User: The target is a pyridoxamine 5'-phosphate oxidase N-terminal domain-containing protein from Eubacteriales.

Target sequence: MMDELMELLKARPTMYLATVEGYCPRVRPVNHYMIYKGYFYLALCKDKEAYKQLLDNTNLELCVALGEESFLRIQGTVNFDRSPETYAAVYEAMPDLKEAYKADSGKHLALIYLDHISAVLFDRQDEGKVLAKF

Starting binder: MTDEERALALMARQGGGNDPDLLAAFKEVARRYPELSVEEAVVAARRLVGYGLNPDEDVDVIVEEVLRDRRRRRR

All structures and binding changes here are computed, and none is confirmed by measurement.

Assess whether the R13E+G52D variant is likely to gain or lose affinity for the target.

Reply: It is predicted to lose a great deal. In the parent, binder Arg13 only grazes target Thr77 and His116, and binder Gly52, in a loop, makes no lasting contact. The variant has no reliable bound position, and this step cannot separate the two mutations.

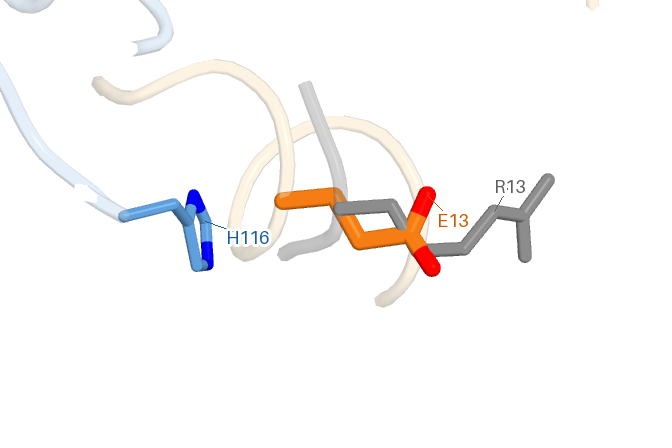
R13E near target His116, overlaid on the parent's pose, with the old side chain gray, the new one orange and target residues blue. Throughout, dashed lines are the polar contacts of just the one model drawn; some don't hold up in repeat predictions, and the text doesn't count them.

User: Is G52D+R75P harmful or helpful?

Reply: Very harmful, by prediction. Neither Gly52 nor the binder's terminal Arg75 holds the target steadily in the parent, yet the variant cannot be placed with confidence. Suspicion falls on G52D, which both steps share.

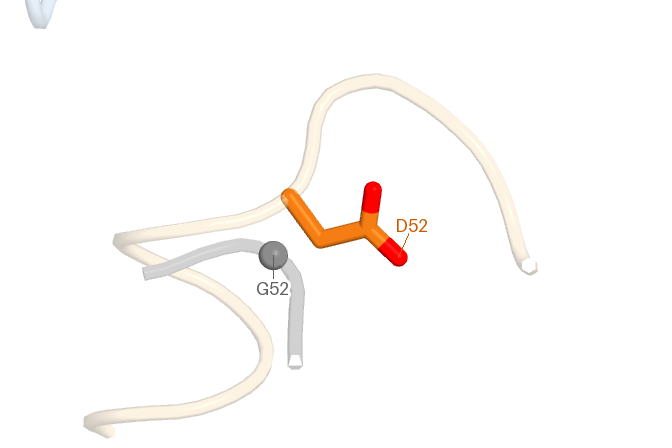
G52D, with no target residue near enough to draw.

User: Does G50F+Y51V weaken binding?

Reply: Yes, predicted binding falls sharply. In helix 3, binder Gly50 makes backbone hydrogen bonds to target Lys46 and Tyr51, while the binder's own Tyr51 rests against target Tyr51 and Leu55. No convincing complex remains. Phenylalanine may crowd this close approach, or valine may be too short to replace the ring.

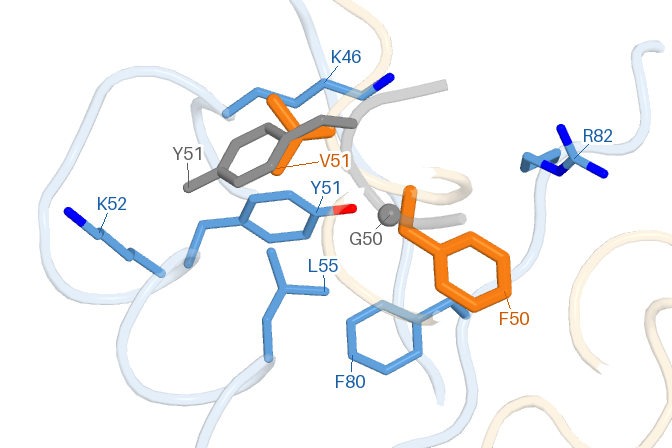
G50F+Y51V among target Lys46, Tyr51, Leu55 and Phe80.

User: How would you describe the impact of G15S on binding?

Reply: Negative, the predictions suggest. Binder Gly15 skims target Thr77, Val78 and Asn79, whereas serine makes backbone hydrogen bonds to Asn79 and Tyr113. However, binder Gln14 shifts its backbone bond from target Thr58 to Asn79, and binder Arg46 and Arg47 lose their packing on target Phe80 and Leu55, respectively. The new bonds seem to come with a less favorable overall fit.

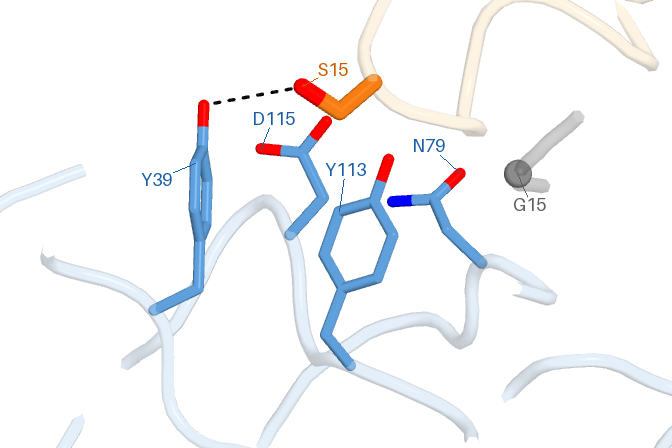
G15S near target Asn79 and Tyr113, with the parent overlaid on the new pose.

User: Is G52D alone likely to gain or lose affinity?

Reply: A large loss is predicted. This mutation suffices to leave the binding mode uncertain, so it could account for both earlier pairs containing it. Gly52 has no stable contact to lose, but the binder's loop may need a backbone shape that glycine adopts easily.

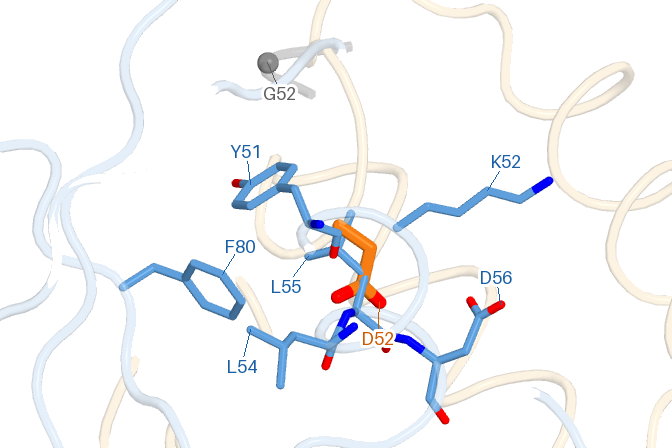
G52D overlaid on the parent's pose, near target Tyr51, Lys52, Leu55 and Asp56.

User: Is R13E by itself harmful or helpful?

Reply: Neither, by prediction. Like arginine, glutamate at this helix 1 position only brushes target Thr77 and His116, so the charge appears to matter little. The parent stays unchanged.

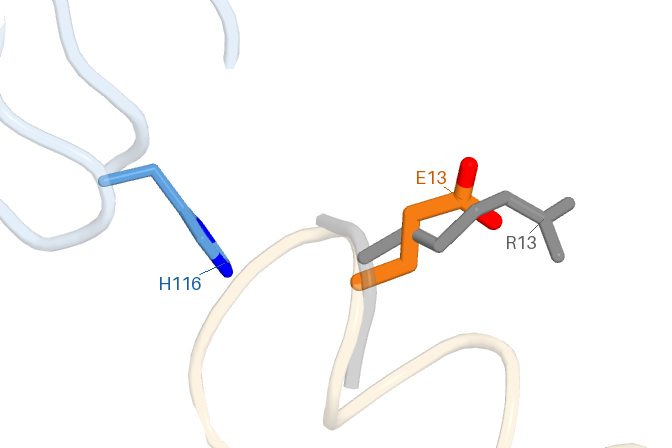
R13E beside target His116.

User: Does G15N+R73K weaken binding?

Reply: Yes, greatly, in the model. Binder Asn15 only grazes target Val78, Asn79 and Asp115. Binder Arg73, in helix 4, lies against target Gly22 and forms a salt bridge with Asp56, but lysine keeps neither contact. The binder's Gln14 also loses target Thr58, and its Arg47 comes off Leu55. Either mutation could be responsible.

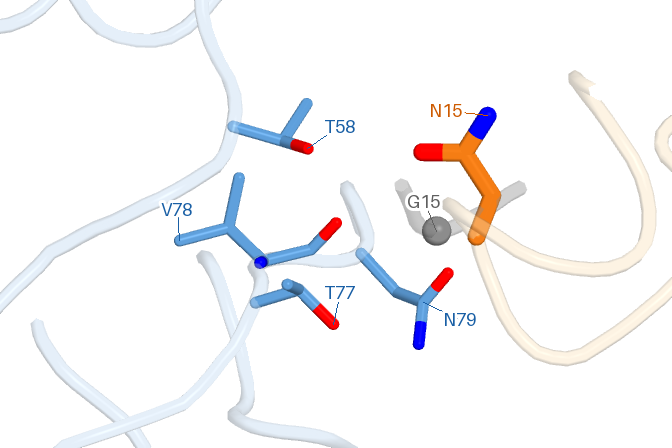
G15N near target Thr58, Thr77, Val78 and Asn79.

User: What is the impact of V43E?

Reply: Strongly negative, according to the prediction. Binder Val43 in helix 3 sits against target Asp56, and with glutamate no dependable pose emerges. A longer side chain probably fits poorly here, especially one that brings negative charge up to an aspartate.

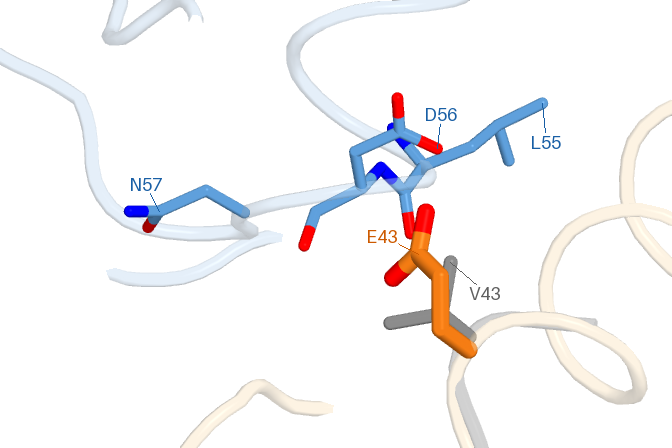
V43E overlaid on the parent's pose, near target Leu55, Asp56 and Asn57.

User: Assess whether Q14N is likely to gain or lose affinity.

Reply: It is expected to lose affinity. Binder Gln14 makes a backbone hydrogen bond to target Thr58, and asparagine both hydrogen-bonds to that residue and packs against it. Meanwhile, binder Arg46 leaves target Phe80 and binder Arg47 leaves Leu55. The shorter side chain may gain its local contact by shifting the binder.

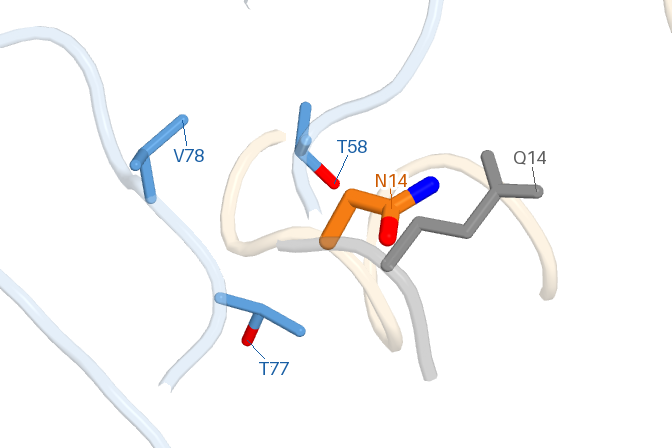
Q14N beside target Thr58, Thr77 and Val78.

User: Is G50L harmful or helpful?

Reply: Severely harmful, the model suggests. The binder can no longer be docked reliably, even with its Tyr51 retained. Gly50 brings the backbone within hydrogen-bonding distance of target Lys46 and Tyr51, which probably leaves no room for a side chain.

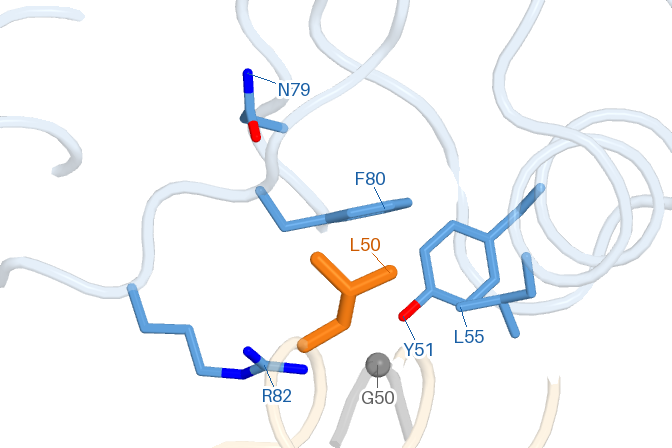
G50L among target Tyr51, Leu55, Phe80 and Arg82.

User: Does D19F+V43L weaken binding?

Reply: Yes, a steep drop is predicted, with no trustworthy pose. Phenylalanine cannot keep the salt bridge from binder loop residue Asp19 to target Arg82, and leucine adds bulk where binder Val43 meets target Asp56. Either or both may be the cause.

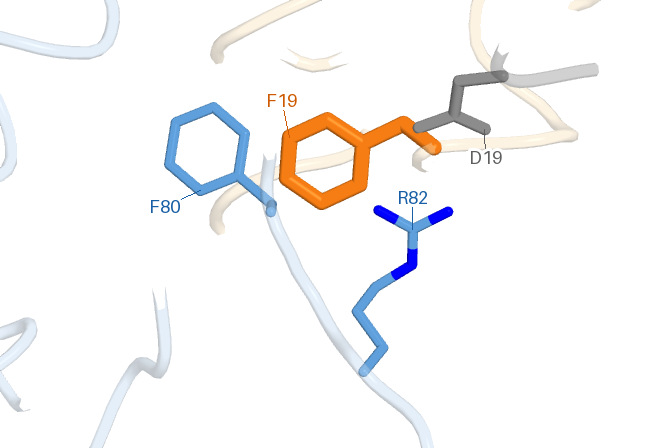
D19F overlaid on the parent's pose, near target Phe80 and Arg82.

User: How would you describe the impact of R13M+R46H?

Reply: Very negative, by prediction. Binder Arg13 is peripheral, but Arg46 in helix 3 hydrogen-bonds to the backbone of target Leu55 and lies against Leu55, Thr58 and Phe80. The variant finds no clear binding mode. The shorter histidine is the likelier cause, though it is not isolated here.

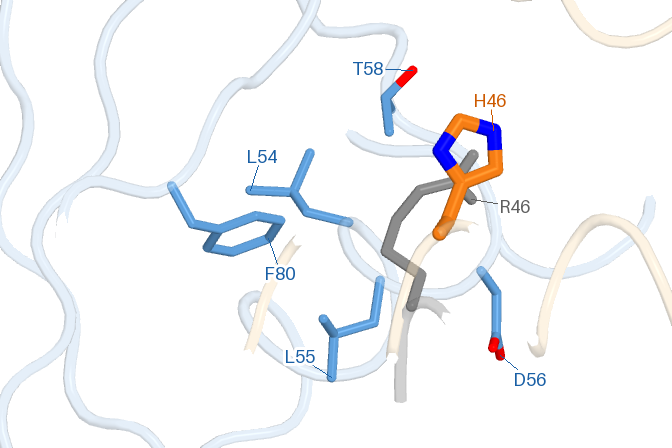
R46H near target Leu55, Thr58 and Phe80.

User: Is R46K likely to gain or lose affinity?

Reply: It is predicted to lose heavily. Lysine keeps the positive charge, yet the complex becomes uncertain. Bonding to the target's Leu55 backbone while packing on nearby side chains probably takes arginine's reach and flat guanidinium group.

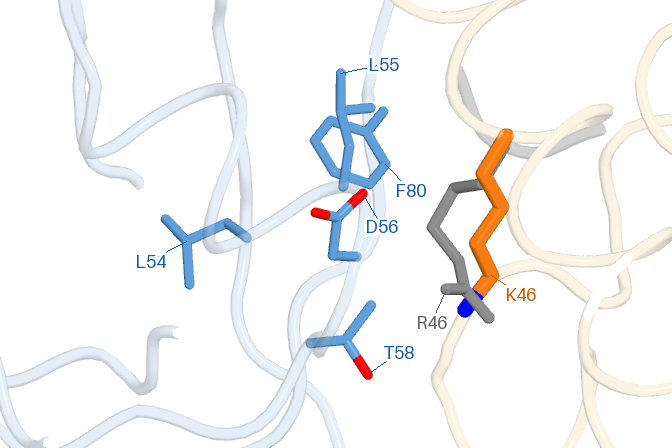
R46K near target Leu55, Asp56, Thr58 and Phe80.

User: Is R73L harmful or helpful?

Reply: Helpful, the predictions indicate. Leucine gives up the salt bridge to target Asp56 but keeps the contact with Gly22 and adds packing on Glu21. Binder Arg46 comes off target Phe80, so that loss alone need not be damaging. A compact nonpolar side chain seems to suit this target patch better than a long charged one. This variant becomes the parent.

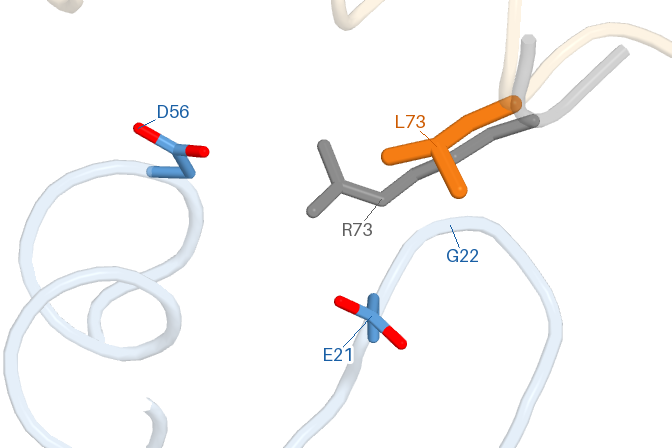
R73L near target Glu21, Gly22 and Asp56.

User: Does R13T+R75P weaken binding?

Reply: No, it is predicted to strengthen it. Binder Thr13 makes a backbone hydrogen bond to target His116, which arginine only brushed. Binder Pro75 settles against target Tyr23, where arginine had no steady partner. Proline often packs well on aromatic rings, but the gain cannot be assigned to either mutation. Both join Leu73 in the parent.

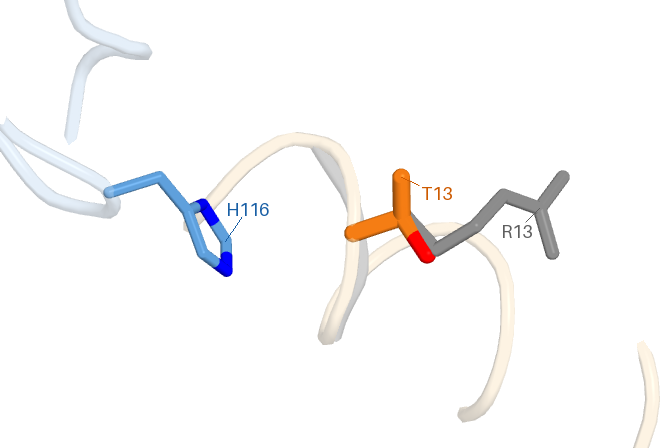
R13T beside target His116.

User: What is the impact of G15M+R46Q?

Reply: Strongly negative, in the model. Methionine adds bulk where binder Gly15 skirts target Thr77, Val78, Asn79 and His116, and glutamine replaces the arginine that grips target Leu55. No credible pose remains. Earlier single mutations at both positions were unfavorable, so either could explain this.

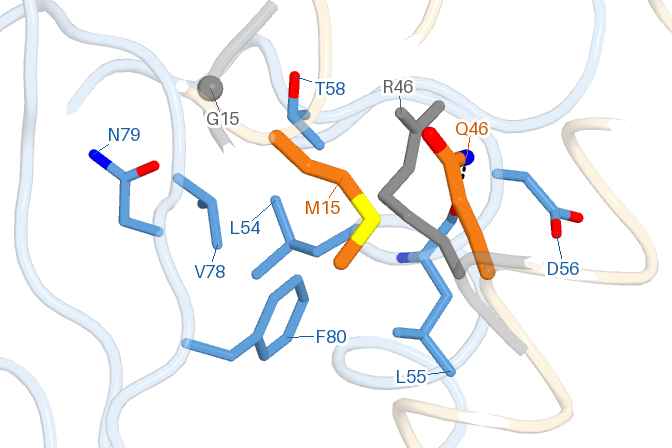
G15M+R46Q near target Leu55, Thr58, Val78, Asn79 and Phe80.

User: Assess whether L73Y is likely to gain or lose affinity.

Reply: A loss is predicted. Like leucine, tyrosine lies against target Glu21 and Gly22, and it adds a hydrogen bond to Glu21. The contacts do not explain the decline, though the larger ring may fit less comfortably. The parent keeps Leu73.

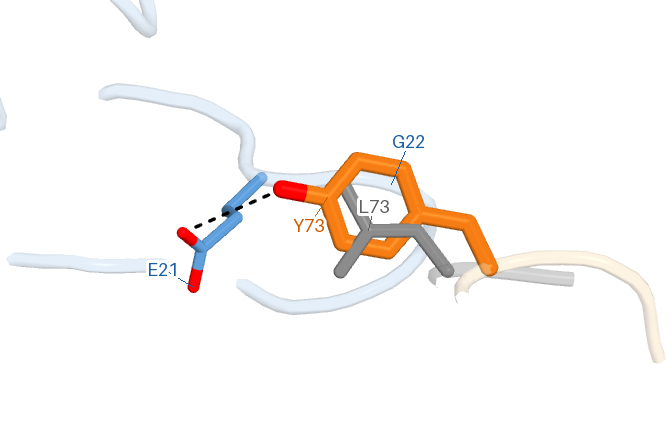
L73Y beside target Glu21 and Gly22.

User: Is G50D+R72Y harmful or helpful?

Reply: Very harmful, by prediction, with no well-defined complex. Replacing binder Arg72 removes a positive charge near target Lys52, which might ease repulsion. But aspartate puts a side chain where Gly50 closely approaches target Lys46 and Tyr51. Given the G50L result, that is the likelier cause, and R72Y's own effect stays unknown.

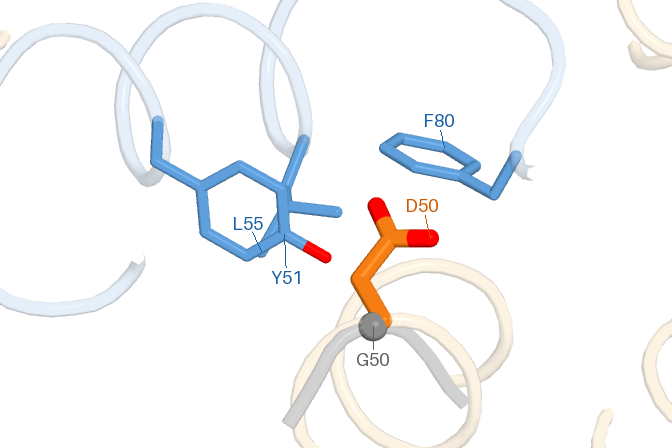
G50D overlaid on the parent's pose, near target Tyr51, Leu55 and Phe80.

User: Does T13E+E40V weaken binding?

Reply: No, predicted binding improves. Binder Glu13 gives up threonine's backbone bond to target His116 and only grazes Thr77 and His116. Binder position 40, in helix 3, has no steady target contact as either glutamate or valine. The contacts do not explain the gain, and neither mutation can take the credit alone. Both are kept.

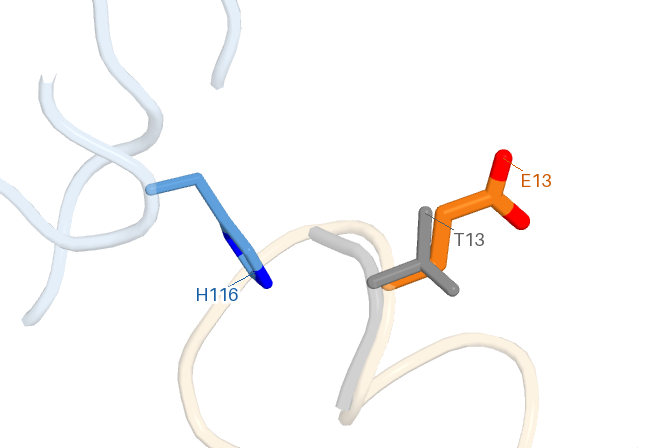
T13E beside target His116.

User: Which design is best overall?

Reply: The one carrying R13E+E40V+R73L+R75P relative to the start. It is predicted to bind far better than the starting design, with a confidently modelled interface.

Final binder: MTDEERALALMAEQGGGNDPDLLAAFKEVARRYPELSVEVAVVAARRLVGYGLNPDEDVDVIVEEVLRDRRRLRP

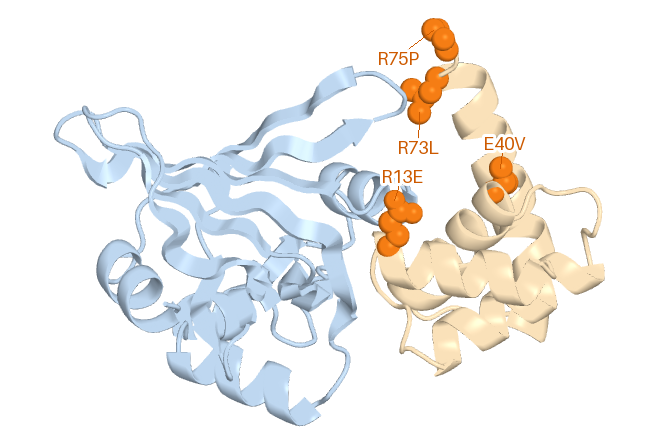
The final complex, with the target pale blue, the binder pale orange and side chains that differ from the start as orange spheres.

User: What does this target want from a binder?

Reply: The predictions favor an intact helix 3 against target Tyr51, Leu55 and Asp56. On the binder, that means compact, uncharged Val43, arginine at 46 to engage target Leu55, Thr58 and Phe80, and glycine at 50 and in the following loop at 52. Binder Tyr51 adds aromatic packing and Arg47 pairs with target Asp56, though neither is tested alone.

Around this core, the binder's Ala12, Gln14 and Gly16 make backbone hydrogen bonds to target His116, Thr58 and Asn79, respectively, and the predictions favor leaving Gln14 and Gly15 unchanged. Acidic side chains meet the target's positive charges, with binder Asp19 and Asp21 at Arg82 and binder Asp69 at Lys52, although their individual value is unknown.

At the binder's C-terminal end, the predictions favor leucine at 73 against target Glu21 and Gly22. Proline at 75 on target Tyr23 and valine at 40 each belong to a favorable pair, while position 13 tolerates several side chains.

They argue against side chains at binder positions 15 and 50, aspartate at 52, glutamate at 43, tyrosine at 73 and any tested replacement of Arg46, even lysine. They also caution against judging a mutation by an added hydrogen bond, since Ser15 and Tyr73 both add bonding yet lower predicted affinity.